The target, a four-helix bundle protein from Deinococci: MDKQRKARPLSSNGFFGFEQLEVYHLSVALSVQVYQLSEAFPEKERFGLTSQLRRAANSIALNIAEGKGRSSDKDFCRFLYQARGSLLETVCSLHLAVELGFLQQAAVQPLYDQASTLNGKLNALLKSLDTNFNRTLTIDHGP

The starting nanobody: QVQLVESGGGLVQPGRSLRLSCAASGYTIRYLILAWYRQAPGKQRELVASITVNGKANYADSVKGRFTISRDNGKNTVYLQMNSLKPEDTAVYYCNVLFSGYWGQGTQVTVSS

Backbone model:
């Protein structure tokens, strides 16, 4: 019986700033489950829809991590919008997989629901940063 | 290595209830879609229920209205409340991260008079 190795921190207590973000952890989890789901796709799609779906899903987390490393909230927002775009691409690719007969709708529904949750949290974070960004800029521009 | 340990199965009469538990160790389930599956003898494993991080659940038609999936992230645990049990619910029940290929021992549920 193997002892369970303690997983690396993927939590709000992680060392890197992006590890403190719920949207980062949700996006990583979504990518993991996309990889697992897409194992069932036809082999002929290895470099087609399978690759495209996995790239889109991975880009969500990667954009969040890169944006969090930027020096300003304005730059962070730019990357969060890119992450949201990648999230939409992921959802579209899942819809394509259903329409192409690679998946049944029932199999995709939990990922669709999780993607909807992530989308809402990304929007809330963007709104929060936009409010801070606007407060910072009101000295220069006024409402 | 990740471990998922199911418990709470048993032998019950039709119409009765059971509550299954699944404790995760070695990682947090907080951000994952979790699921219960079952496998009756001679049949393929089937998805019974899934639950998102915000608690939105999806159910197989055969259990909808009778089974309830829930999660407690603080206890790193997922549950399946099974009401109005029928003989056709007899199976080994497994919890898992949705779509994962790694399986625990499961817990046997037998519904028989």
């Amino acid at each position: 019986m193997d002892k369970q190795r303690k997983a690396r921190p993927l939590s709000s207590n992680g060392f890197f700033g992006f590890e403190q973000l719920e949207v980062y952890h949700l996006s990583v989890a979504l990518s993991v489950q996309v990889y697992q789901l897409s194992e069932a796709f036809p082999e002929k799609e290895r470099f087609g829809l399978t690759s495209q779906l996995r790239r889109a899903a991975n880009s969500i987390a990667l954009n969040i991590a890169e944006g969090k490393g930027r020096s300003s909230d304005k730059d962070f927002c730019r990357f969060l919008y890119q992450a949201r775009g990648s999230l939409l691409e992921t959802v579209c690719s899942l819809h394509l997989a259903v329409e192409l007969g690679f998946l049944q709708q029932a199999a995709v529904q939990p990922l669709y629901d999780q993607a909807s949750t992530l989308n809402g949290k990304l929007n809330a974070l963007l709104k929060s940063l936009d409010t801070n960004f606007n407060r910072t800029l009101t000295i220069d521009h006024g409402p | 290595q990740v471990q998922l340990v199911e418990s709470g199965g048993g032998l019950v009469q039709p119409g009765r209830s059971l509550r299954l538990s699944c404790a995760a160790s070695g990682y947090t389930i907080r951000y994952l879609i979790l699921a219960w599956y079952r496998q009756a003898p001679g049949k393929q494993r089937e998805l019974v229920a899934s639950i998102t991080v915000n608690g939105k659940a999806n159910y197989a038609d055969s259990v909808k209205g009778r089974f309830t999936i829930s999660r407690d992230n603080g206890k790193n645990t997922v549950y399946l409340q099974m009401n109005s049990l029928k003989p056709e619910d007899t199976a080994v029940y497994y919890c898992n991260v949705l779509f994962s290929g790694y399986w625990g021992q499961g817990t046997q549920v037998t519904v028989s008079s």

The site lay across two helical stretches of the target, one presenting His25, Leu26, Ala29, Gln33, Gln36 and Leu37, the other running from Ala107 to Thr117. All three CDR loops of the binder met this mix of nonpolar and polar groups, which included the acidic Asp113. Residues are numbered sequentially along each chain, not by an antibody scheme.

All structures and binding effects here were model predictions, and experiments might show otherwise. Each step edited the template, meaning the best design up to that point, and was compared with it.

## Step 1: Tyr31Asn

Tyr31 in CDR1 lay against the target's His25 and Leu26 and made a backbone hydrogen bond to Gln114. Asparagine was predicted to impair binding severely. No reliable pose emerged, perhaps because a short amide could not cover the surface that the ring had.

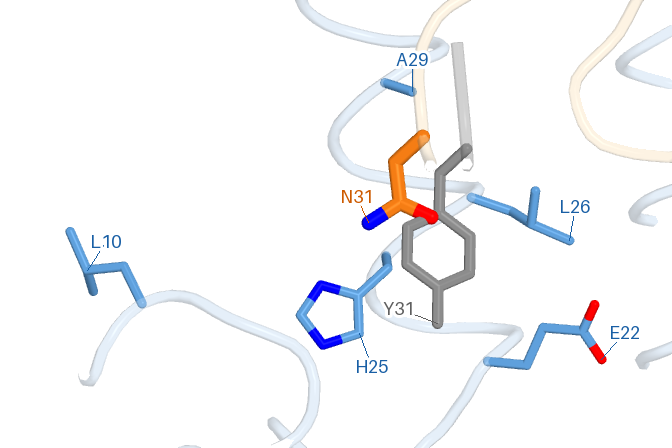
Tyr31Asn, with the old side chain in gray, the new one in orange and target residues, including His25 and Leu26, in blue. Dashes in these pictures mark polar contacts in a single prediction; some don't hold up in repeat predictions, and the text doesn't count them.

## Step 2: Asn58Asp

This edit put an acid in place of CDR2's Asn58, which hydrogen-bonded to the target's Asp113. Predicted binding was greatly impaired, and the binder could not be placed with confidence. Since the size hardly changed, repulsion between the two carboxylates was the likely cause.

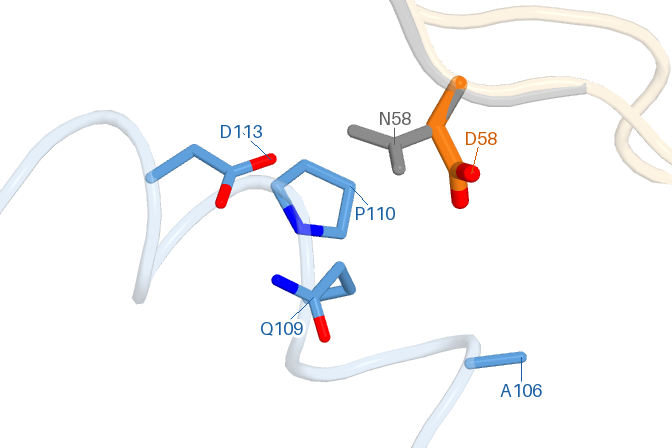
Asn58Asp laid onto the template's pose, near target Gln109, Pro110 and Asp113.

## Step 3: Tyr27Gln + Leu32Gly

Within CDR1, Tyr27 had no consistent partner, while Leu32 rested on the target's Ala29. Together the edits were predicted to impair binding, and the pose became uncertain. Glycine may have cost a nonpolar contact and loosened the loop, though neither edit was tested alone.

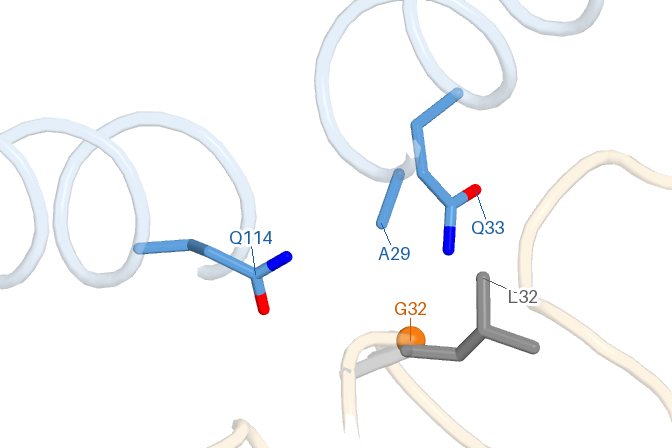
Leu32Gly beside target Ala29, Gln33 and Gln114.

## Step 4: Leu98Thr + Phe99Gly

In CDR3, Leu98 touched the target's Pro110 and bonded through its backbone to Gln33. Its neighbor Phe99 sat among target Gln33, Gln36, Leu37, Ala107 and Leu111. Shrinking both sharply impaired predicted binding and left no dependable pose. The pair probably removed too much of the hydrophobic bulk bridging the helices.

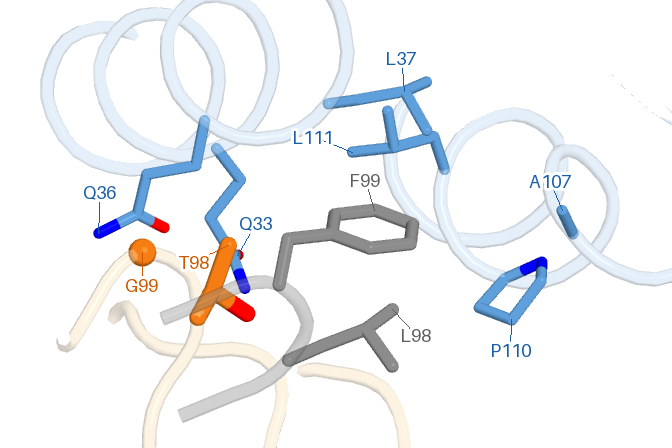
Leu98Thr + Phe99Gly laid onto the template's pose, with target Gln33, Leu37, Pro110 and Leu111.

## Step 5: Thr52Val + Asn58Tyr

Thr52 in CDR2 lay against the target's Asp113 and Gln114, and the binder's Asn58 hydrogen-bonded to that same aspartate. The pair was predicted to improve binding and entered the template.

Val52 kept threonine's contacts and added target Pro110. Tyr58 preserved the hydrogen bond while spreading over target Gln109, Pro110 and Asp113. Elsewhere in the binder, Asn54 gained a hydrogen bond to target Thr117, Val2 met target Lys6, and Ser50 left Pro110. Better nonpolar cover of the proline plausibly helped, but the credit could not be divided between the edits.

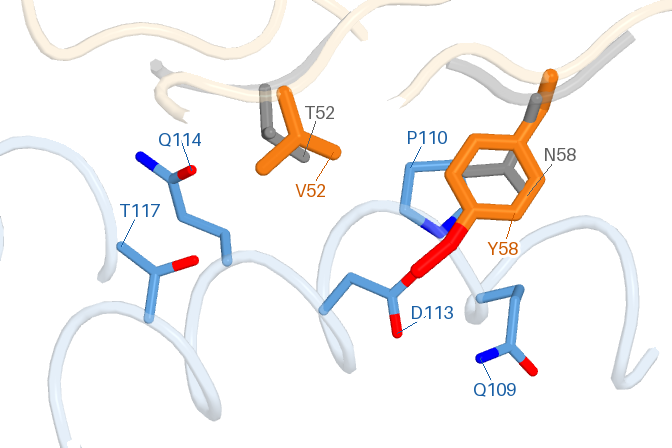
Thr52Val + Asn58Tyr with target Gln109, Pro110, Asp113, Gln114 and Thr117.

## Step 6: Phe99Leu

The ring of CDR3's Phe99 contacted target Gln33, Gln36, Leu37 and Leu111. With leucine there, modelled binding was heavily impaired. Of those partners only Leu37 remained, and the binder's Val2 also lost target Lys6. Hydrophobicity alone was apparently insufficient without the ring's breadth and reach.

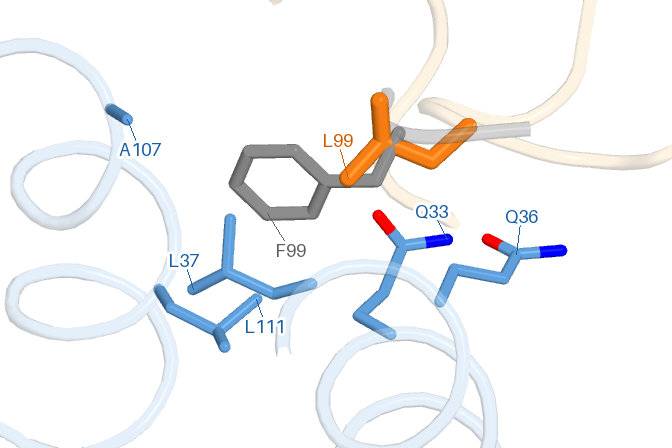
Phe99Leu among target Gln33, Gln36, Leu37 and Leu111.

## Step 7: Tyr58Val

Valine replaced the CDR2 tyrosine that covered target Gln109, Pro110 and Asp113 and hydrogen-bonded to the last. The edit was predicted to impair binding. Val58 only grazed Asp113, and the contact between binder Val2 and target Lys6 disappeared. Valine was probably too short for this surface, and its side chain could donate no hydrogen bond.

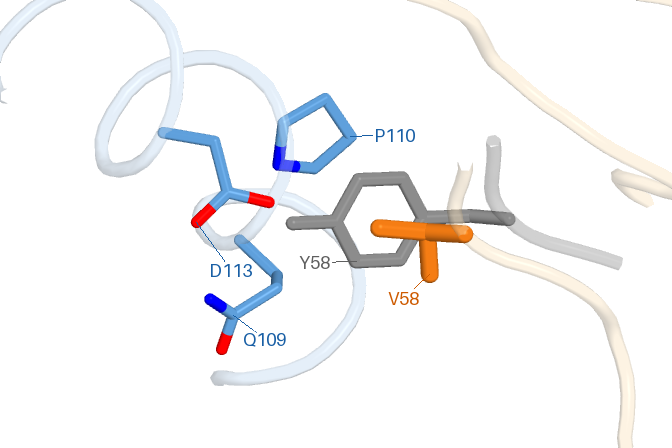
Tyr58Val beside target Gln109, Pro110 and Asp113.

## Step 8: Gly26Lys + Tyr58Glu

Charges were introduced at CDR1's Gly26, which brushed target Arg8, and at CDR2's Tyr58, the partner of target Gln109, Pro110 and Asp113. The prediction was for much impaired binding, with no settled pose. An acid facing Asp113 echoed step 2, although losing a flexible glycine may also have mattered.

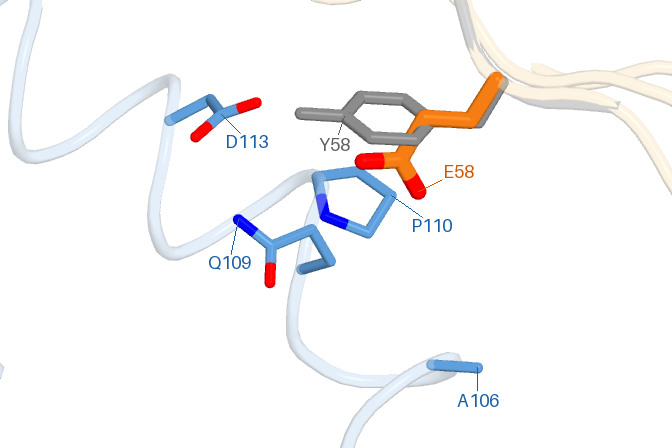
Tyr58Glu laid onto the template's pose, near target Gln109, Pro110 and Asp113.

## Step 9: Tyr31Gln + Ile33Asn

In CDR1, Tyr31 covered target His25 and Leu26. Ile33 nestled among target Gln33, Pro110, Leu111 and Gln114, with a backbone hydrogen bond to Gln33. Turning both into amides was predicted to impair binding greatly, and no trustworthy pose resulted. Burying a polar group in isoleucine's place was plausibly part of the cost.

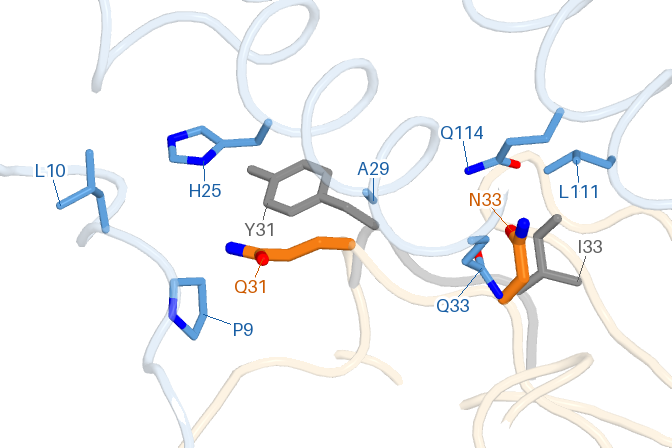
Tyr31Gln + Ile33Asn laid onto the template's pose, with target His25, Gln33, Leu111 and Gln114.

## Step 10: Phe99Tyr

This edit added a hydroxyl to the CDR3 ring lying among target Gln33, Gln36, Leu37 and Leu111. Predicted binding improved, and Tyr99 was carried forward.

The ring kept those contacts and gained a hydrogen bond to the backbone of target Ala107. The binder's Leu32 also reached target Gln33, while Val2 parted from target Lys6. Tyrosine likely suited the position because it added a polar anchor without giving up the aromatic fit.

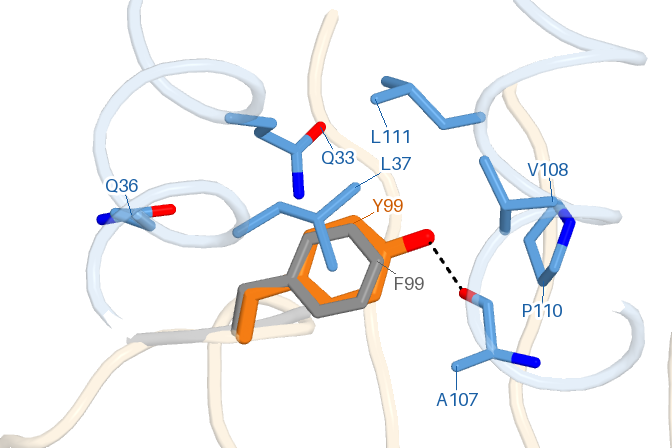
Phe99Tyr with target Gln33, Gln36, Leu37, Ala107 and Leu111.

## Step 11: Tyr99Arg

Arginine replaced the binder's Tyr99, which spanned both helices and bonded to target Ala107. It was predicted to impair binding drastically. The model found no convincing pose, presumably because a flexible, charged chain was a poor match for the target's Leu37 and Leu111.

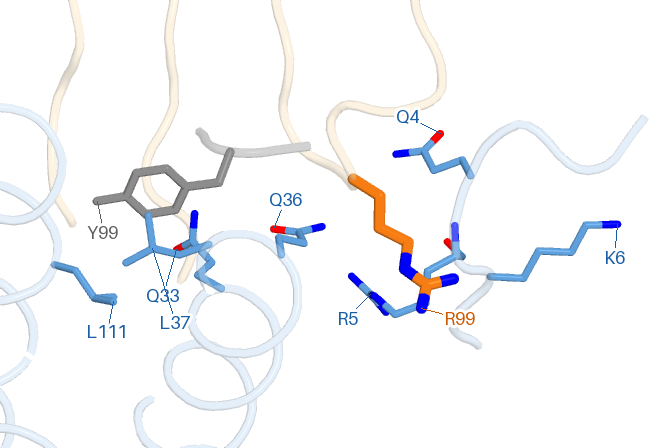
Tyr99Arg laid onto the template's pose, near target Gln33, Gln36, Leu37 and Leu111.

## Step 12: Tyr58Lys + Tyr99Arg

The same CDR3 edit was paired with lysine at the binder's Tyr58, which lay on target Gln109 and Pro110 and bonded to Asp113. Computed binding was again severely impaired, and the pose was unresolved. Lysine could in principle pair with the aspartate, but Tyr99Arg alone had been damaging enough to obscure its effect.

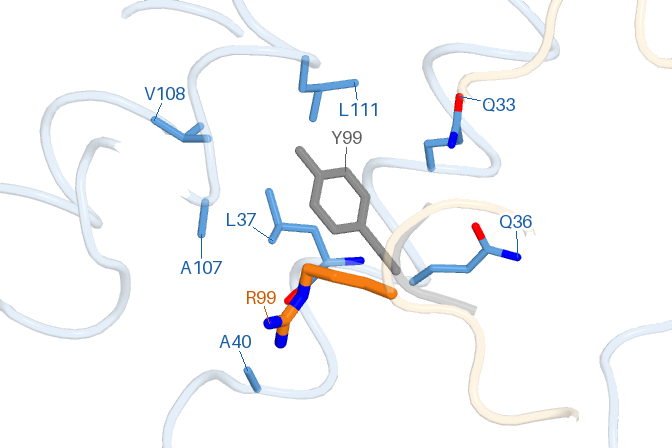
Tyr99Arg from the paired edit, laid onto the template's pose beside target Leu37, Ala107 and Leu111.

## Step 13: Ser100Ala

Ser100 in CDR3 only skimmed the target's Gln4 and Gln36. Removing its hydroxyl was predicted to impair binding. Alanine still brushed Gln36, and such faint contacts did not explain the result.

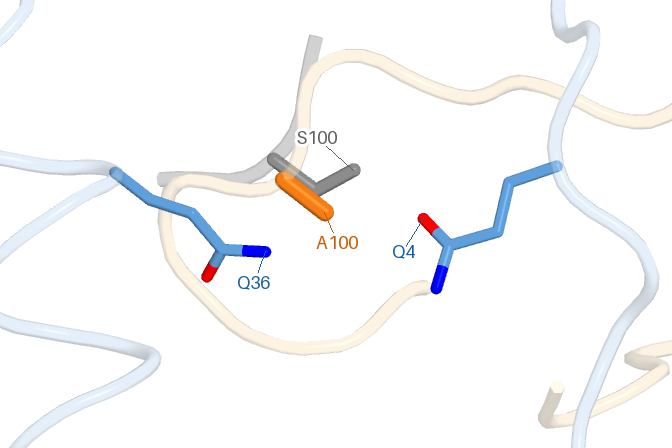
Ser100Ala near target Gln4 and Gln36.

## Step 14: Tyr27Leu + Ile33Ser

In this template, CDR1's Tyr27 touched target Ala7, while Ile33 still sat among target Gln33, Pro110, Leu111 and Gln114. The two edits strongly impaired predicted binding and left the binder's placement in doubt. As in step 9, a smaller, polar residue at binder position 33 may have left nonpolar surface poorly covered, but that edit was not isolated.

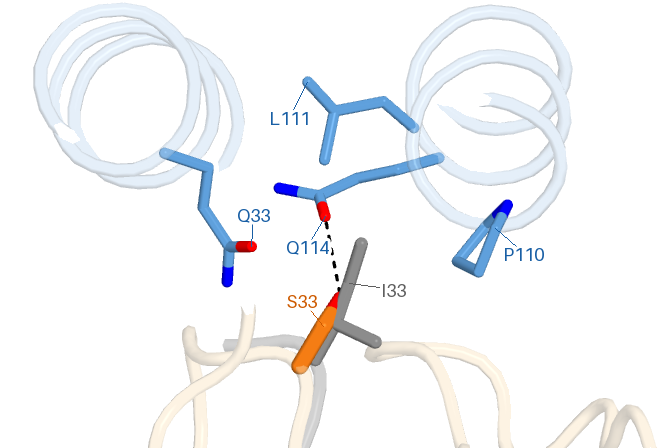
Ile33Ser among target Gln33, Pro110, Leu111 and Gln114.

## Step 15: Tyr31Gln

Glutamine was now tried alone at CDR1's Tyr31, which lay on target His25 and Leu26 and bonded through its backbone to Gln114. The edit was predicted to impair binding, although all those contacts survived. Glutamine's extra length may have preserved what asparagine could not in step 1, on an earlier template, while still offering less surface than a ring.

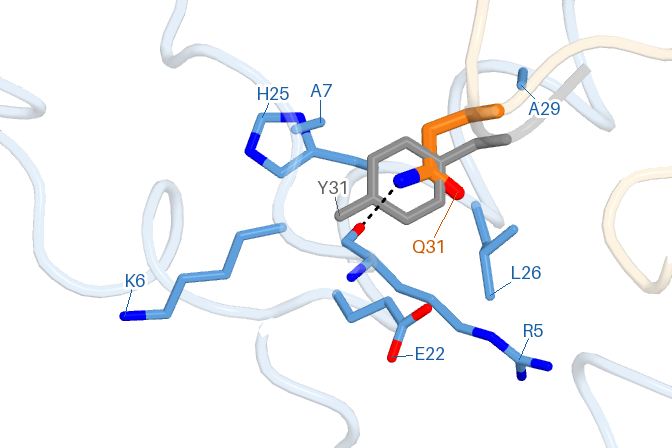
Tyr31Gln beside target Glu22, His25, Leu26 and Ala29.

## Step 16: Leu32Phe

Leu32 in CDR1 rested against the target's Ala29 and Gln33. Phenylalanine was predicted to improve binding and joined the template. It held both contacts and extended to target Val32, so the gain probably came from covering more of that helix's nonpolar face.

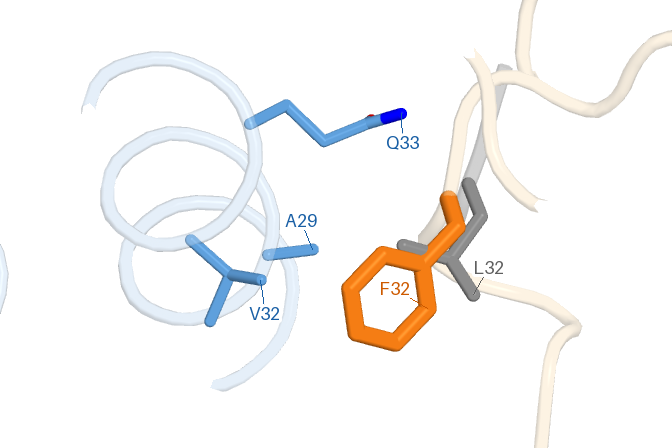
Leu32Phe with target Ala29, Val32 and Gln33.

## Step 17: Tyr27Lys + Asn54Ala

CDR1's Tyr27 now had no stable contact, whereas CDR2's Asn54 hydrogen-bonded to target Thr117. Changing both greatly impaired predicted binding, and the pose shifted.

Lys27 found no steady partner, and Ala54 only grazed target Leu26, Gln114 and Thr117. The binder's Tyr31 lost target Leu26 and its backbone bond to Gln114, instead hydrogen-bonding to His25 and touching Val28 and Ala29. Binder Phe32 lost Ala29. The bond to Thr117 may have helped hold the binder in register, though an effect of the lysine could not be excluded.

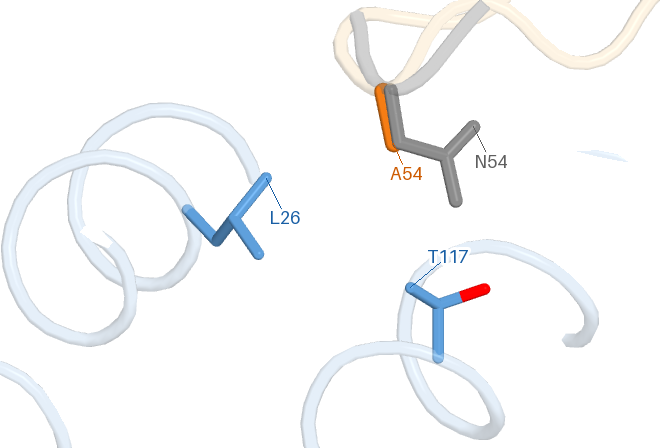
Asn54Ala near target Leu26 and Thr117, with the old binder laid onto the new pose.

## The resulting design

The best design carried Leu32Phe + Thr52Val + Asn58Tyr + Phe99Tyr: QVQLVESGGGLVQPGRSLRLSCAASGYTIRYFILAWYRQAPGKQRELVASIVVNGKAYYADSVKGRFTISRDNGKNTVYLQMNSLKPEDTAVYYCNVLYSGYWGQGTQVTVSS

Its predicted binding was much improved over the start, and its interface was modelled with moderate confidence.

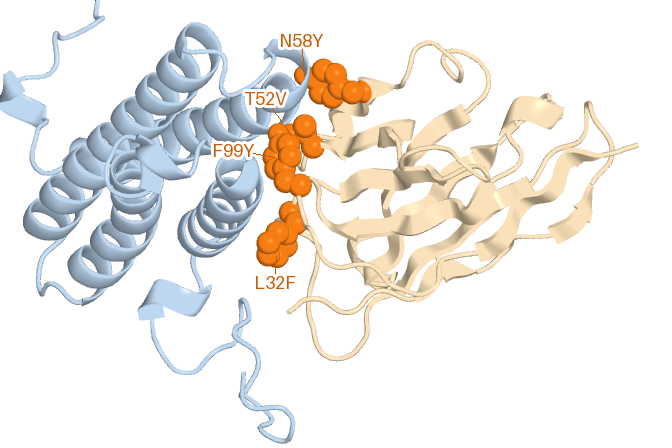
The final complex, with the target in pale blue, the binder in pale orange and the side chains that differ from the start as orange spheres.

## What this target wanted

The predictions favored aromatic side chains at four binder positions. Tyr31 covered target His25 and Leu26, and Phe32 covered target Ala29, Val32 and Gln33. Tyr58 lay over target Pro110 while bonding to Asp113, and Tyr99 reached target Leu37 and Leu111 while bonding to the Ala107 backbone.

On the weaker evidence of paired edits, they also favored branched nonpolar residues at binder positions 33, 52 and 98, and a hydrogen-bonding Asn54 opposite target Thr117. The best design retained backbone bonds to the target's Gln33 and Gln114, as well as a salt bridge from binder Lys56 to target Asp113 that no edit probed.

The predictions argued against polar replacements for the binder's Ile33, an acid at position 58 facing target Asp113, and trimming the binder's Ser100 to alanine. Most clearly, they argued against giving up the rings at binder positions 31, 58 and 99, the last of which tolerated neither leucine nor arginine.